# Nanobody mutations against a bacterial plasmid stabilization protein

A lysine on a helix of the target, a bacterial plasmid stabilization protein, meets both CDR1 and CDR3 of the starting nanobody. Around it lie hydrophobic side chains, with acidic residues and a strand elsewhere in the site. Every structure and outcome here is a computed view of that interface, not a laboratory measurement.

Target: MYKIKIIPHAQKDLDQLEDRIFAKIKNEIINLSKNPRPYGAIKLSNEEGYRIKIEDYKVLYRINDKIKEIFIYRIEHRKEAYR

Starting binder: QVQLVETGGGLVQPGGSLRLSCTASGFNSSDYDSNWVRQAPGKGLEWLSGINASGGSTYYADSVKGRFTISRDNAKNTLYLQMNSLQPDDTAVYFCAKHYGFTKGGPSTLEVFIYWGQGTQVTVSS

Computed backbone of the complex, before any changes:
Amino acid sequence: MYKIKIIPHAQKDLDQLEDRIFAKIKNEIINLSKNPRPYGAIKLSNEEGYRIKIEDYKVLYRINDKIKEIFIYRIEHRKEAYR
Amino acid sequence: QVQLVETGGGLVQPGGSLRLSCTASGFNSSDYDSNWVRQAPGKGLEWLSGINASGGSTYYADSVKGRFTISRDNAKNTLYLQMNSLQPDDTAVYFCAKHYGFTKGGPSTLEVFIYWGQGTQVTVSS
């Protein structure tokens, strides 16, 4: 199983979510510990990492297979990614 | 050793019921958020239900709301899933998963501890 690490920036992103979508995103992140590359995961082209989509949000993460760690670094709302 | 063991799976006819159990050993699991997750043949992991360590609030996926009930018995270190009105689409391996350190609005945590059981097979067929 992979260990999950959440950096402070991603924690702030999570803190701003409504409870319903927070719960869904949490559950998908927990599933990554068992399967780090689920069917819907997309490898990013312009930076190291992967993304998964949950409703109108995307979760950005990195995988270190050598030490079996997943590193959650950003959660973004697709409509609000103007900044 | 930390261990989660699921039991209670089996073969059941459509419309039937089963109760799954997940017993923890090697740690006091009442401090952990607890979840049921399933994997149907050839499919990804599907989260079904969770119960928070603090306050014991329960949550359900829309696909099982009204049919499945999560509960726990902290004295027995055991998590339950009561499954009613089972249909062939509920056929899957059912896992319990427990985690600590994944909270909203709490202190920043750089590490989430997650434990998974081995799973128990549920087959719904005529």

Numbering runs sequentially along each chain. Each round mutates the template, the best design so far.

Round 1. Binder S108, in CDR3, only grazes target P8 and Q11. Does S108G leave binding increased, decreased or unchanged? Prediction: increased. Glycine brushes the same residues and target I6, contacts too faint to explain the gain, though a more flexible backbone may help. S108G enters the template.

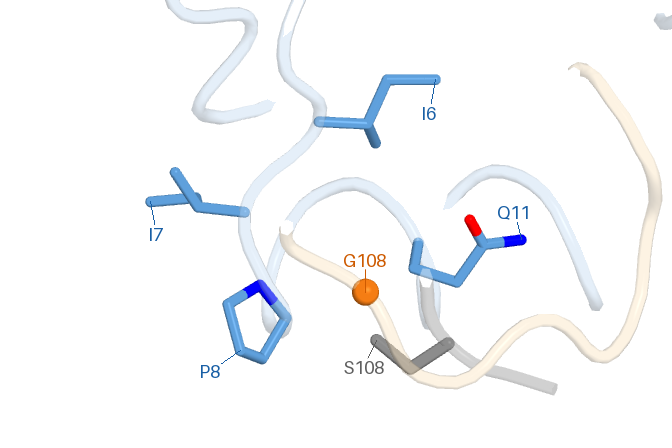
S108G near target I6, P8 and Q11, with the old side chain gray, the new orange and target residues blue. In every panel, a dashed line is a polar contact in that particular model; a bond that most other predictions lack is treated as absent in the text.

Round 2. Binder N35, in CDR1, lightly contacts target N27. Is N35Y a gain or a loss for binding? Prediction: seemingly a large loss. The variant has no reliable placement on the target, perhaps because there is no room for a ring. N35 stays.

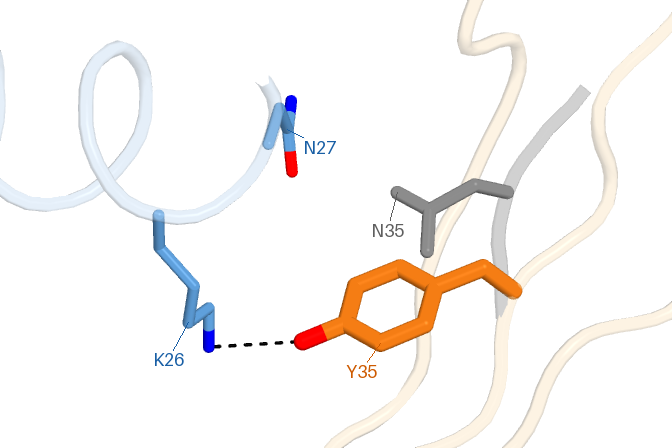
N35Y near target K26 and N27.

Round 3. In the binder's CDR3, H99 rests on target K26 and I30, F102 nestles among target I6, L14, F22, K26, I29 and I30, and G106 skims target Q11. Is H99E/F102L/G106A the better binder? Prediction: yes, better. E99 forms a salt bridge with target K26 and still meets I30. L102 lies against target K26 and I29, its backbone hydrogen-bonding to K26, while A106 grazes target Q11 and D15. Binder W47 gains a hydrogen bond to target N27. Charge pairing plausibly helps, but no mutation can be credited alone. All three carry forward.

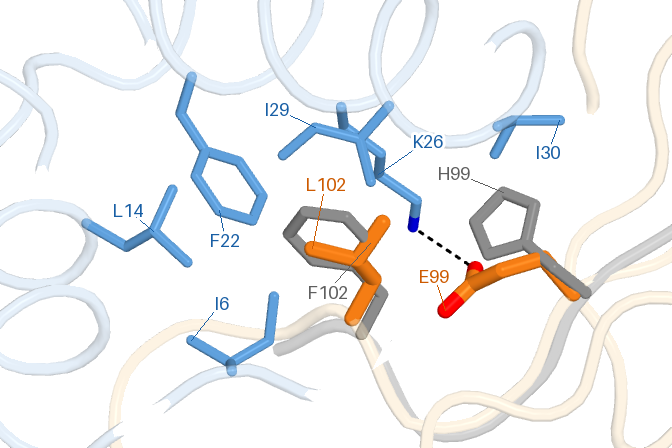
H99E and F102L among target I6, F22, K26, I29 and I30.

Round 4. Binder N35 brushes target N27 and I30, L102 contacts target K26 and I29, and V112 pairs backbones with target I4 while touching I4 and I6. Would N35D/L102V/V112Y hurt the binder's grip? Prediction: yes, severely. No dependable pose emerges. Tyrosine might disrupt the strand pairing, but the three effects cannot be separated. The template stands.

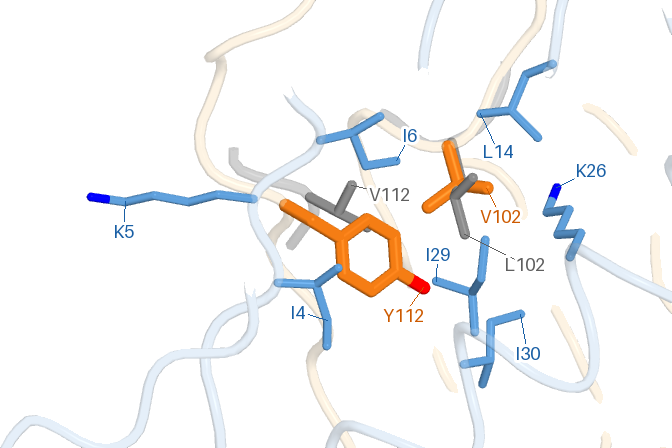
L102V and V112Y near target I4, I6, K26 and I29.

Round 5. Binder L110, in CDR3, now only skims the target strand at I4, K5 and I6. Is binding increased, decreased or unchanged by L110T? Prediction: increased. T110 pairs backbones with target I6 and hydrogen-bonds to Q11. Binder A106 settles against target Q11, although L102 loses its backbone bond to target K26. Threonine's hydroxyl and preference for strands probably suit this position. L110T is kept.

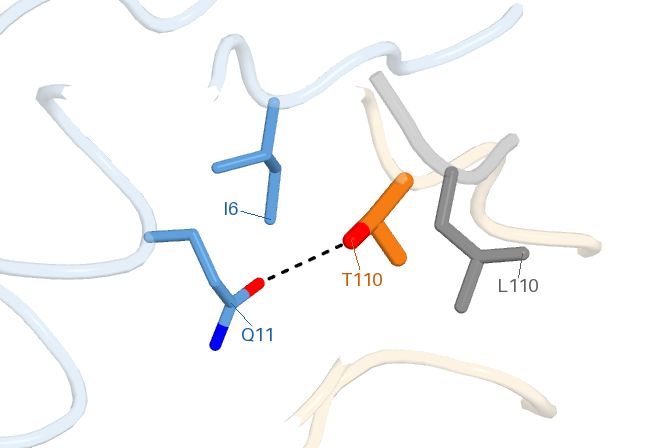
L110T beside target I6 and Q11.

Round 6. Binder K104, in CDR3, lies along target D15 and F22, hydrogen-bonds to the L17 backbone and forms a salt bridge with D19. Would you call K104N a gain or a loss? Prediction: seemingly neither, a wash. Asparagine hydrogen-bonds to target D19 and the L17 backbone and still touches F22, although binder T110 and V112 lose their strand pairing. Hydrogen bonding can apparently stand in for charge here. The template keeps K104.

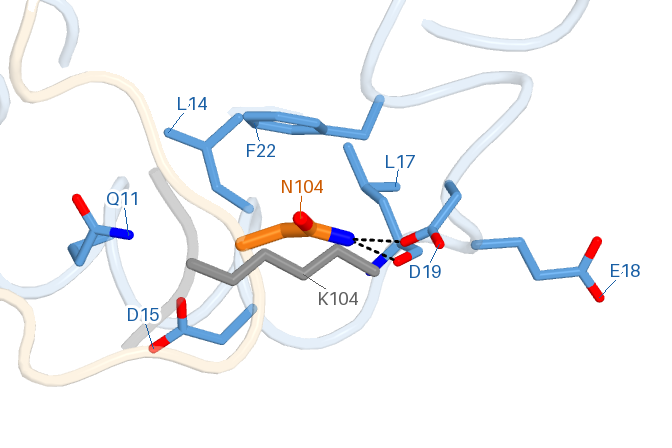
K104N near target D15, L17, D19 and F22.

Round 7. Binder L102 touches target K26 and I29, A106 rests on target Q11, and G108 grazes target I6 and P8. Does L102V/A106N/G108L make a better binder? Prediction: no, worse. V102 contacts target I6, K26 and I29 and bonds to K26 through its backbone, but N106 and L108 find no stable partner. Binder P107 now meets target Q11. Larger residues may strain this stretch of loop, though none is tested alone. The template is unchanged.

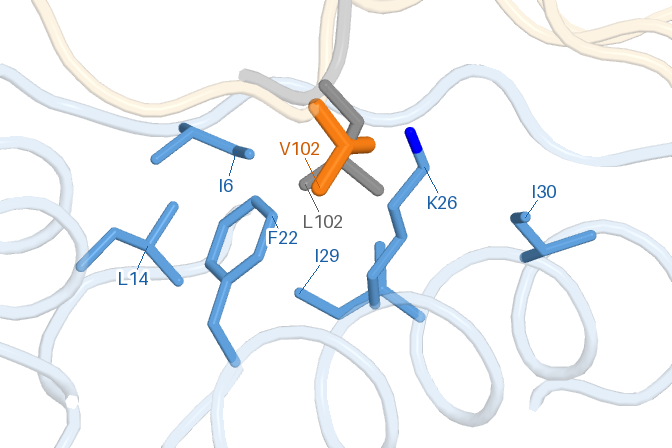
L102V among target I6, K26 and I29.

Round 8. Binder L102 sits against K26 and I29 on the target helix. Would L102W weaken binding? Prediction: yes, greatly. Tryptophan keeps those partners and reaches target I6, but binder K104 loses its hold on target D15, L17 and F22. The bulky ring probably displaces the neighboring part of CDR3. L102 stays.

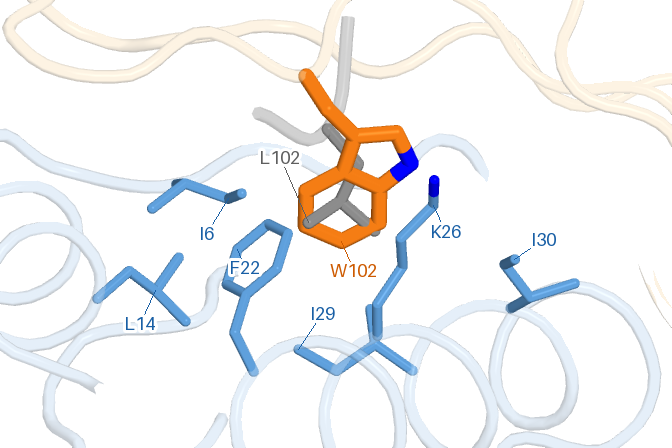
L102W among target I6, F22, K26 and I29.

Round 9. Binder I114, late in CDR3, leans on target I30 and S33. How would you classify binding after I114T: increased, decreased or unchanged? Prediction: decreased. Threonine touches and hydrogen-bonds to target S33 but lets go of I30. The polar bond apparently cannot repay the lost hydrophobic contact, and I114 is retained.

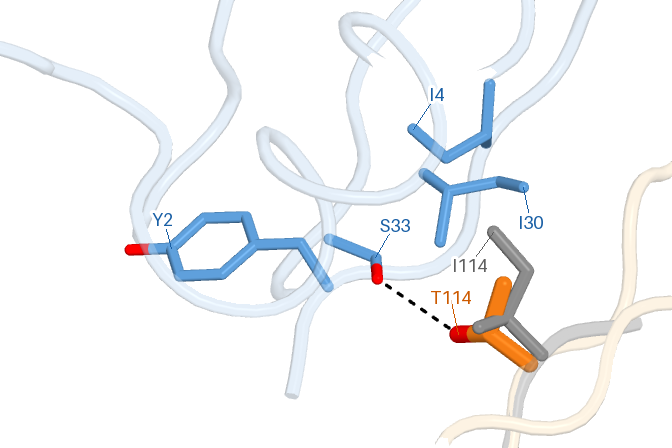
I114T near target I4, I30 and S33.

Round 10. Binder K104 has polar links to target L17 and D19 and lies against D15 and F22. Is K104M a gain or a loss? Prediction: seemingly a heavy loss. Methionine preserves the packing but neither polar link. Set beside asparagine, this suggests that the position needs a hydrogen-bond donor. K104 stays.

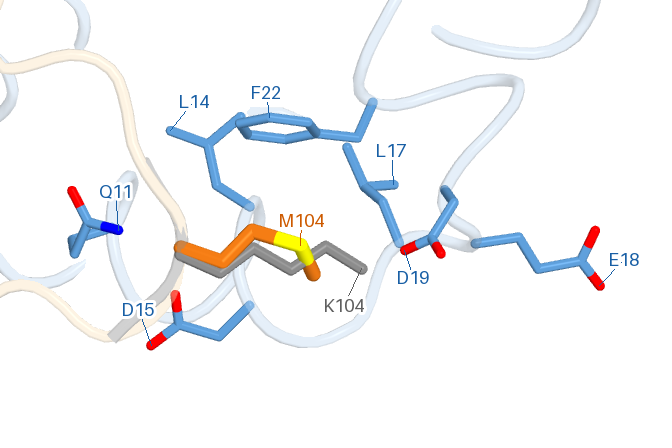
K104M near target D15, L17, D19 and F22.

Round 11. Binder K104 engages target D15, L17, D19 and F22, T109 skims target K5 through P8, and T110 bonds to target I6 and Q11. Is K104I/T109A/T110H the better binder? Prediction: no, far worse. The complex cannot be modelled with confidence. Losing the donor at 104 is a plausible cause, but either threonine mutation could contribute. None is kept.

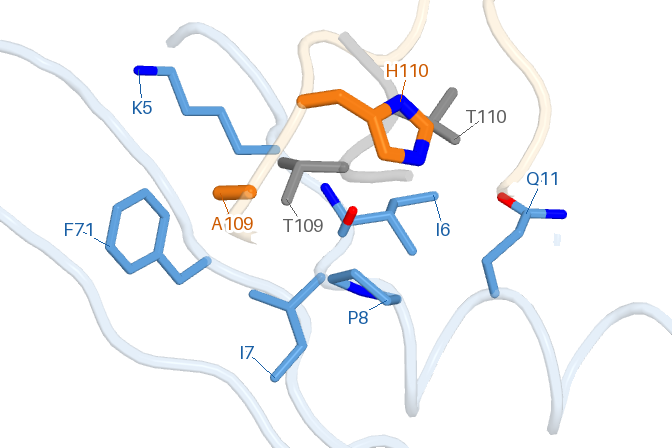
T109A and T110H near target I6, I7, P8 and Q11.

Round 12. Binder E99 pairs its charge with target K26 and touches I30. Would E99Y loosen the binder's hold? Prediction: yes, it would weaken binding. Tyrosine contacts both residues and hydrogen-bonds to K26, but the salt bridge is gone. This suggests that the negative charge matters, and E99 remains.

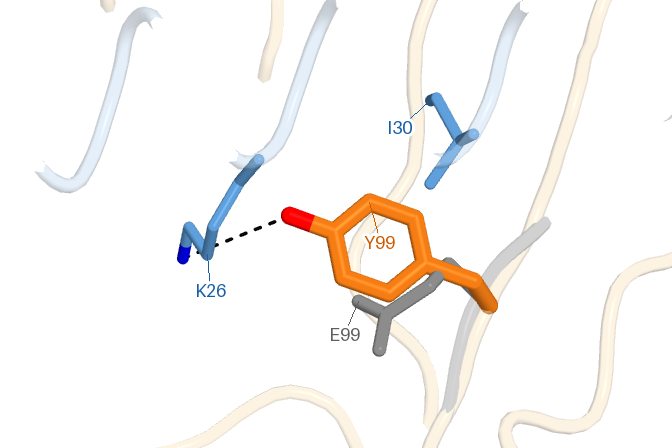
E99Y beside target K26 and I30.

Round 13. Binder I114 rests against target I30 and S33. Does I114Y increase binding, decrease it or leave it unchanged? Prediction: sharply decreased. No trustworthy pose is found. Tyrosine may be too large for a space that suits isoleucine. The template stands.

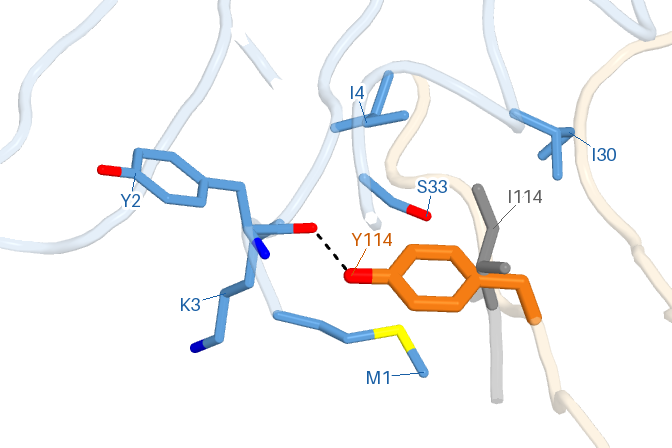
I114Y near target Y2, I4, I30 and S33.

Round 14. Binder K104 runs past target D15 and F22 to bond with L17 and D19. In your view, is K104F a gain or a loss? Prediction: seemingly a major loss. The binder's placement becomes uncertain. Phenylalanine's side chain cannot donate hydrogen bonds, which probably outweighs any aromatic contact with target F22. K104 is retained.

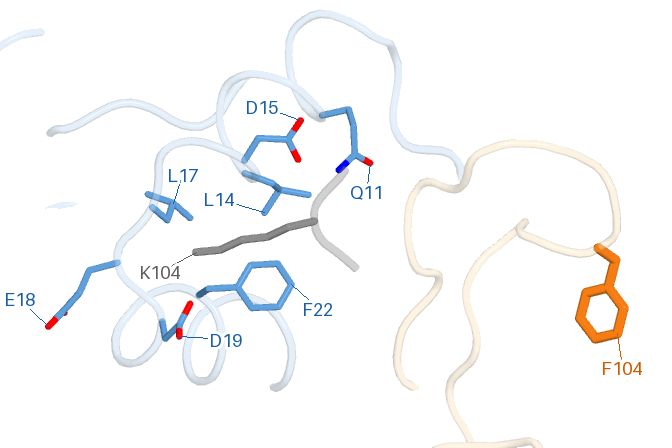
K104F laid onto the template's pose, near target D15, L17, D19 and F22.

Round 15. Binder E99 engages target K26 and I30, G108 brushes target I6 and P8, and T110 bonds to target I6 and Q11. Does E99Y/G108L/T110L bind better? Prediction: no, worse. Y99 trades the salt bridge to target K26 for a hydrogen bond, L108 has no lasting contact, and L110 merely grazes target I6. Binder D33 also loses its salt bridge to target K26, and the hydrogen bond to target N27 passes from binder W47 to N35. The lost polar links probably share the blame. The template is unchanged.

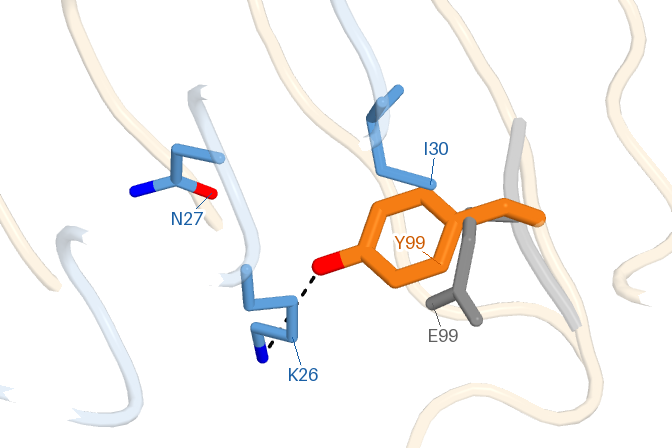
E99Y near target K26, N27 and I30.

Round 16. Binder L102 lies on target K26 and I29. Would L102Y hurt the grip? Prediction: yes, badly. Tyrosine instead meets target I6, Q11, L14 and F22, hydrogen-bonding to Q11 and D15, while binder K104 loses target L17, D19 and F22. As with tryptophan, the ring seems to gain contacts at its neighbor's expense. L102 stays.

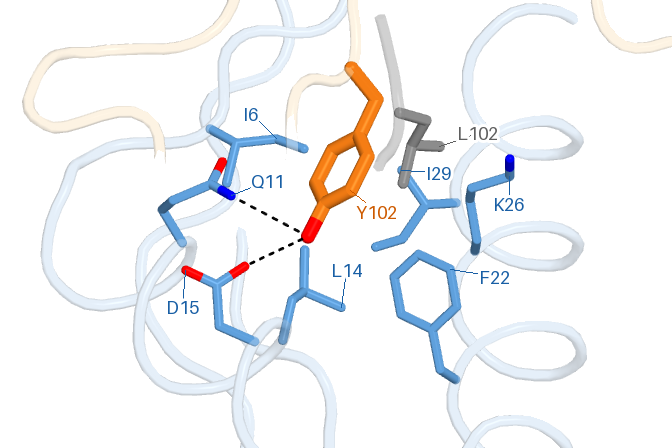
L102Y among target I6, Q11, L14, D15 and F22.

The best design is the template from round 5, H99E/F102L/G106A/S108G/L110T. It is predicted to bind far better than the start, with moderate confidence in the modelled interface.

Final binder: QVQLVETGGGLVQPGGSLRLSCTASGFNSSDYDSNWVRQAPGKGLEWLSGINASGGSTYYADSVKGRFTISRDNAKNTLYLQMNSLQPDDTAVYFCAKEYGLTKGAPGTTEVFIYWGQGTQVTVSS

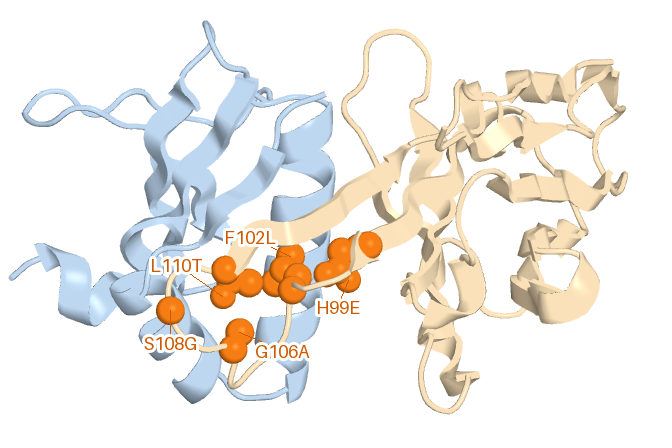
The final complex, target pale blue and binder pale orange, with side chains that differ from the start as orange spheres.

The predictions favor acidic binder residues, D33 and E99, around target K26, with leucine at 102 nearby. Binder position 104 calls for a donor, lysine or asparagine, toward target L17 and D19. Binder T110 and V112 pair with the target strand, small residues seem to suit 106 and 108, and I114 supplies a medium-sized hydrophobic side chain against target I30. Framework residues L45, W47, F95 and W116, never mutated here, cover the target helix from N27 to K34.

The predictions discourage tyrosine at binder positions 35, 99, 102 and 114, tryptophan at 102, threonine at 114 and nonpolar side chains at 104. They favor keeping CDR3's polar anchors in place over adding bulk that dislodges them.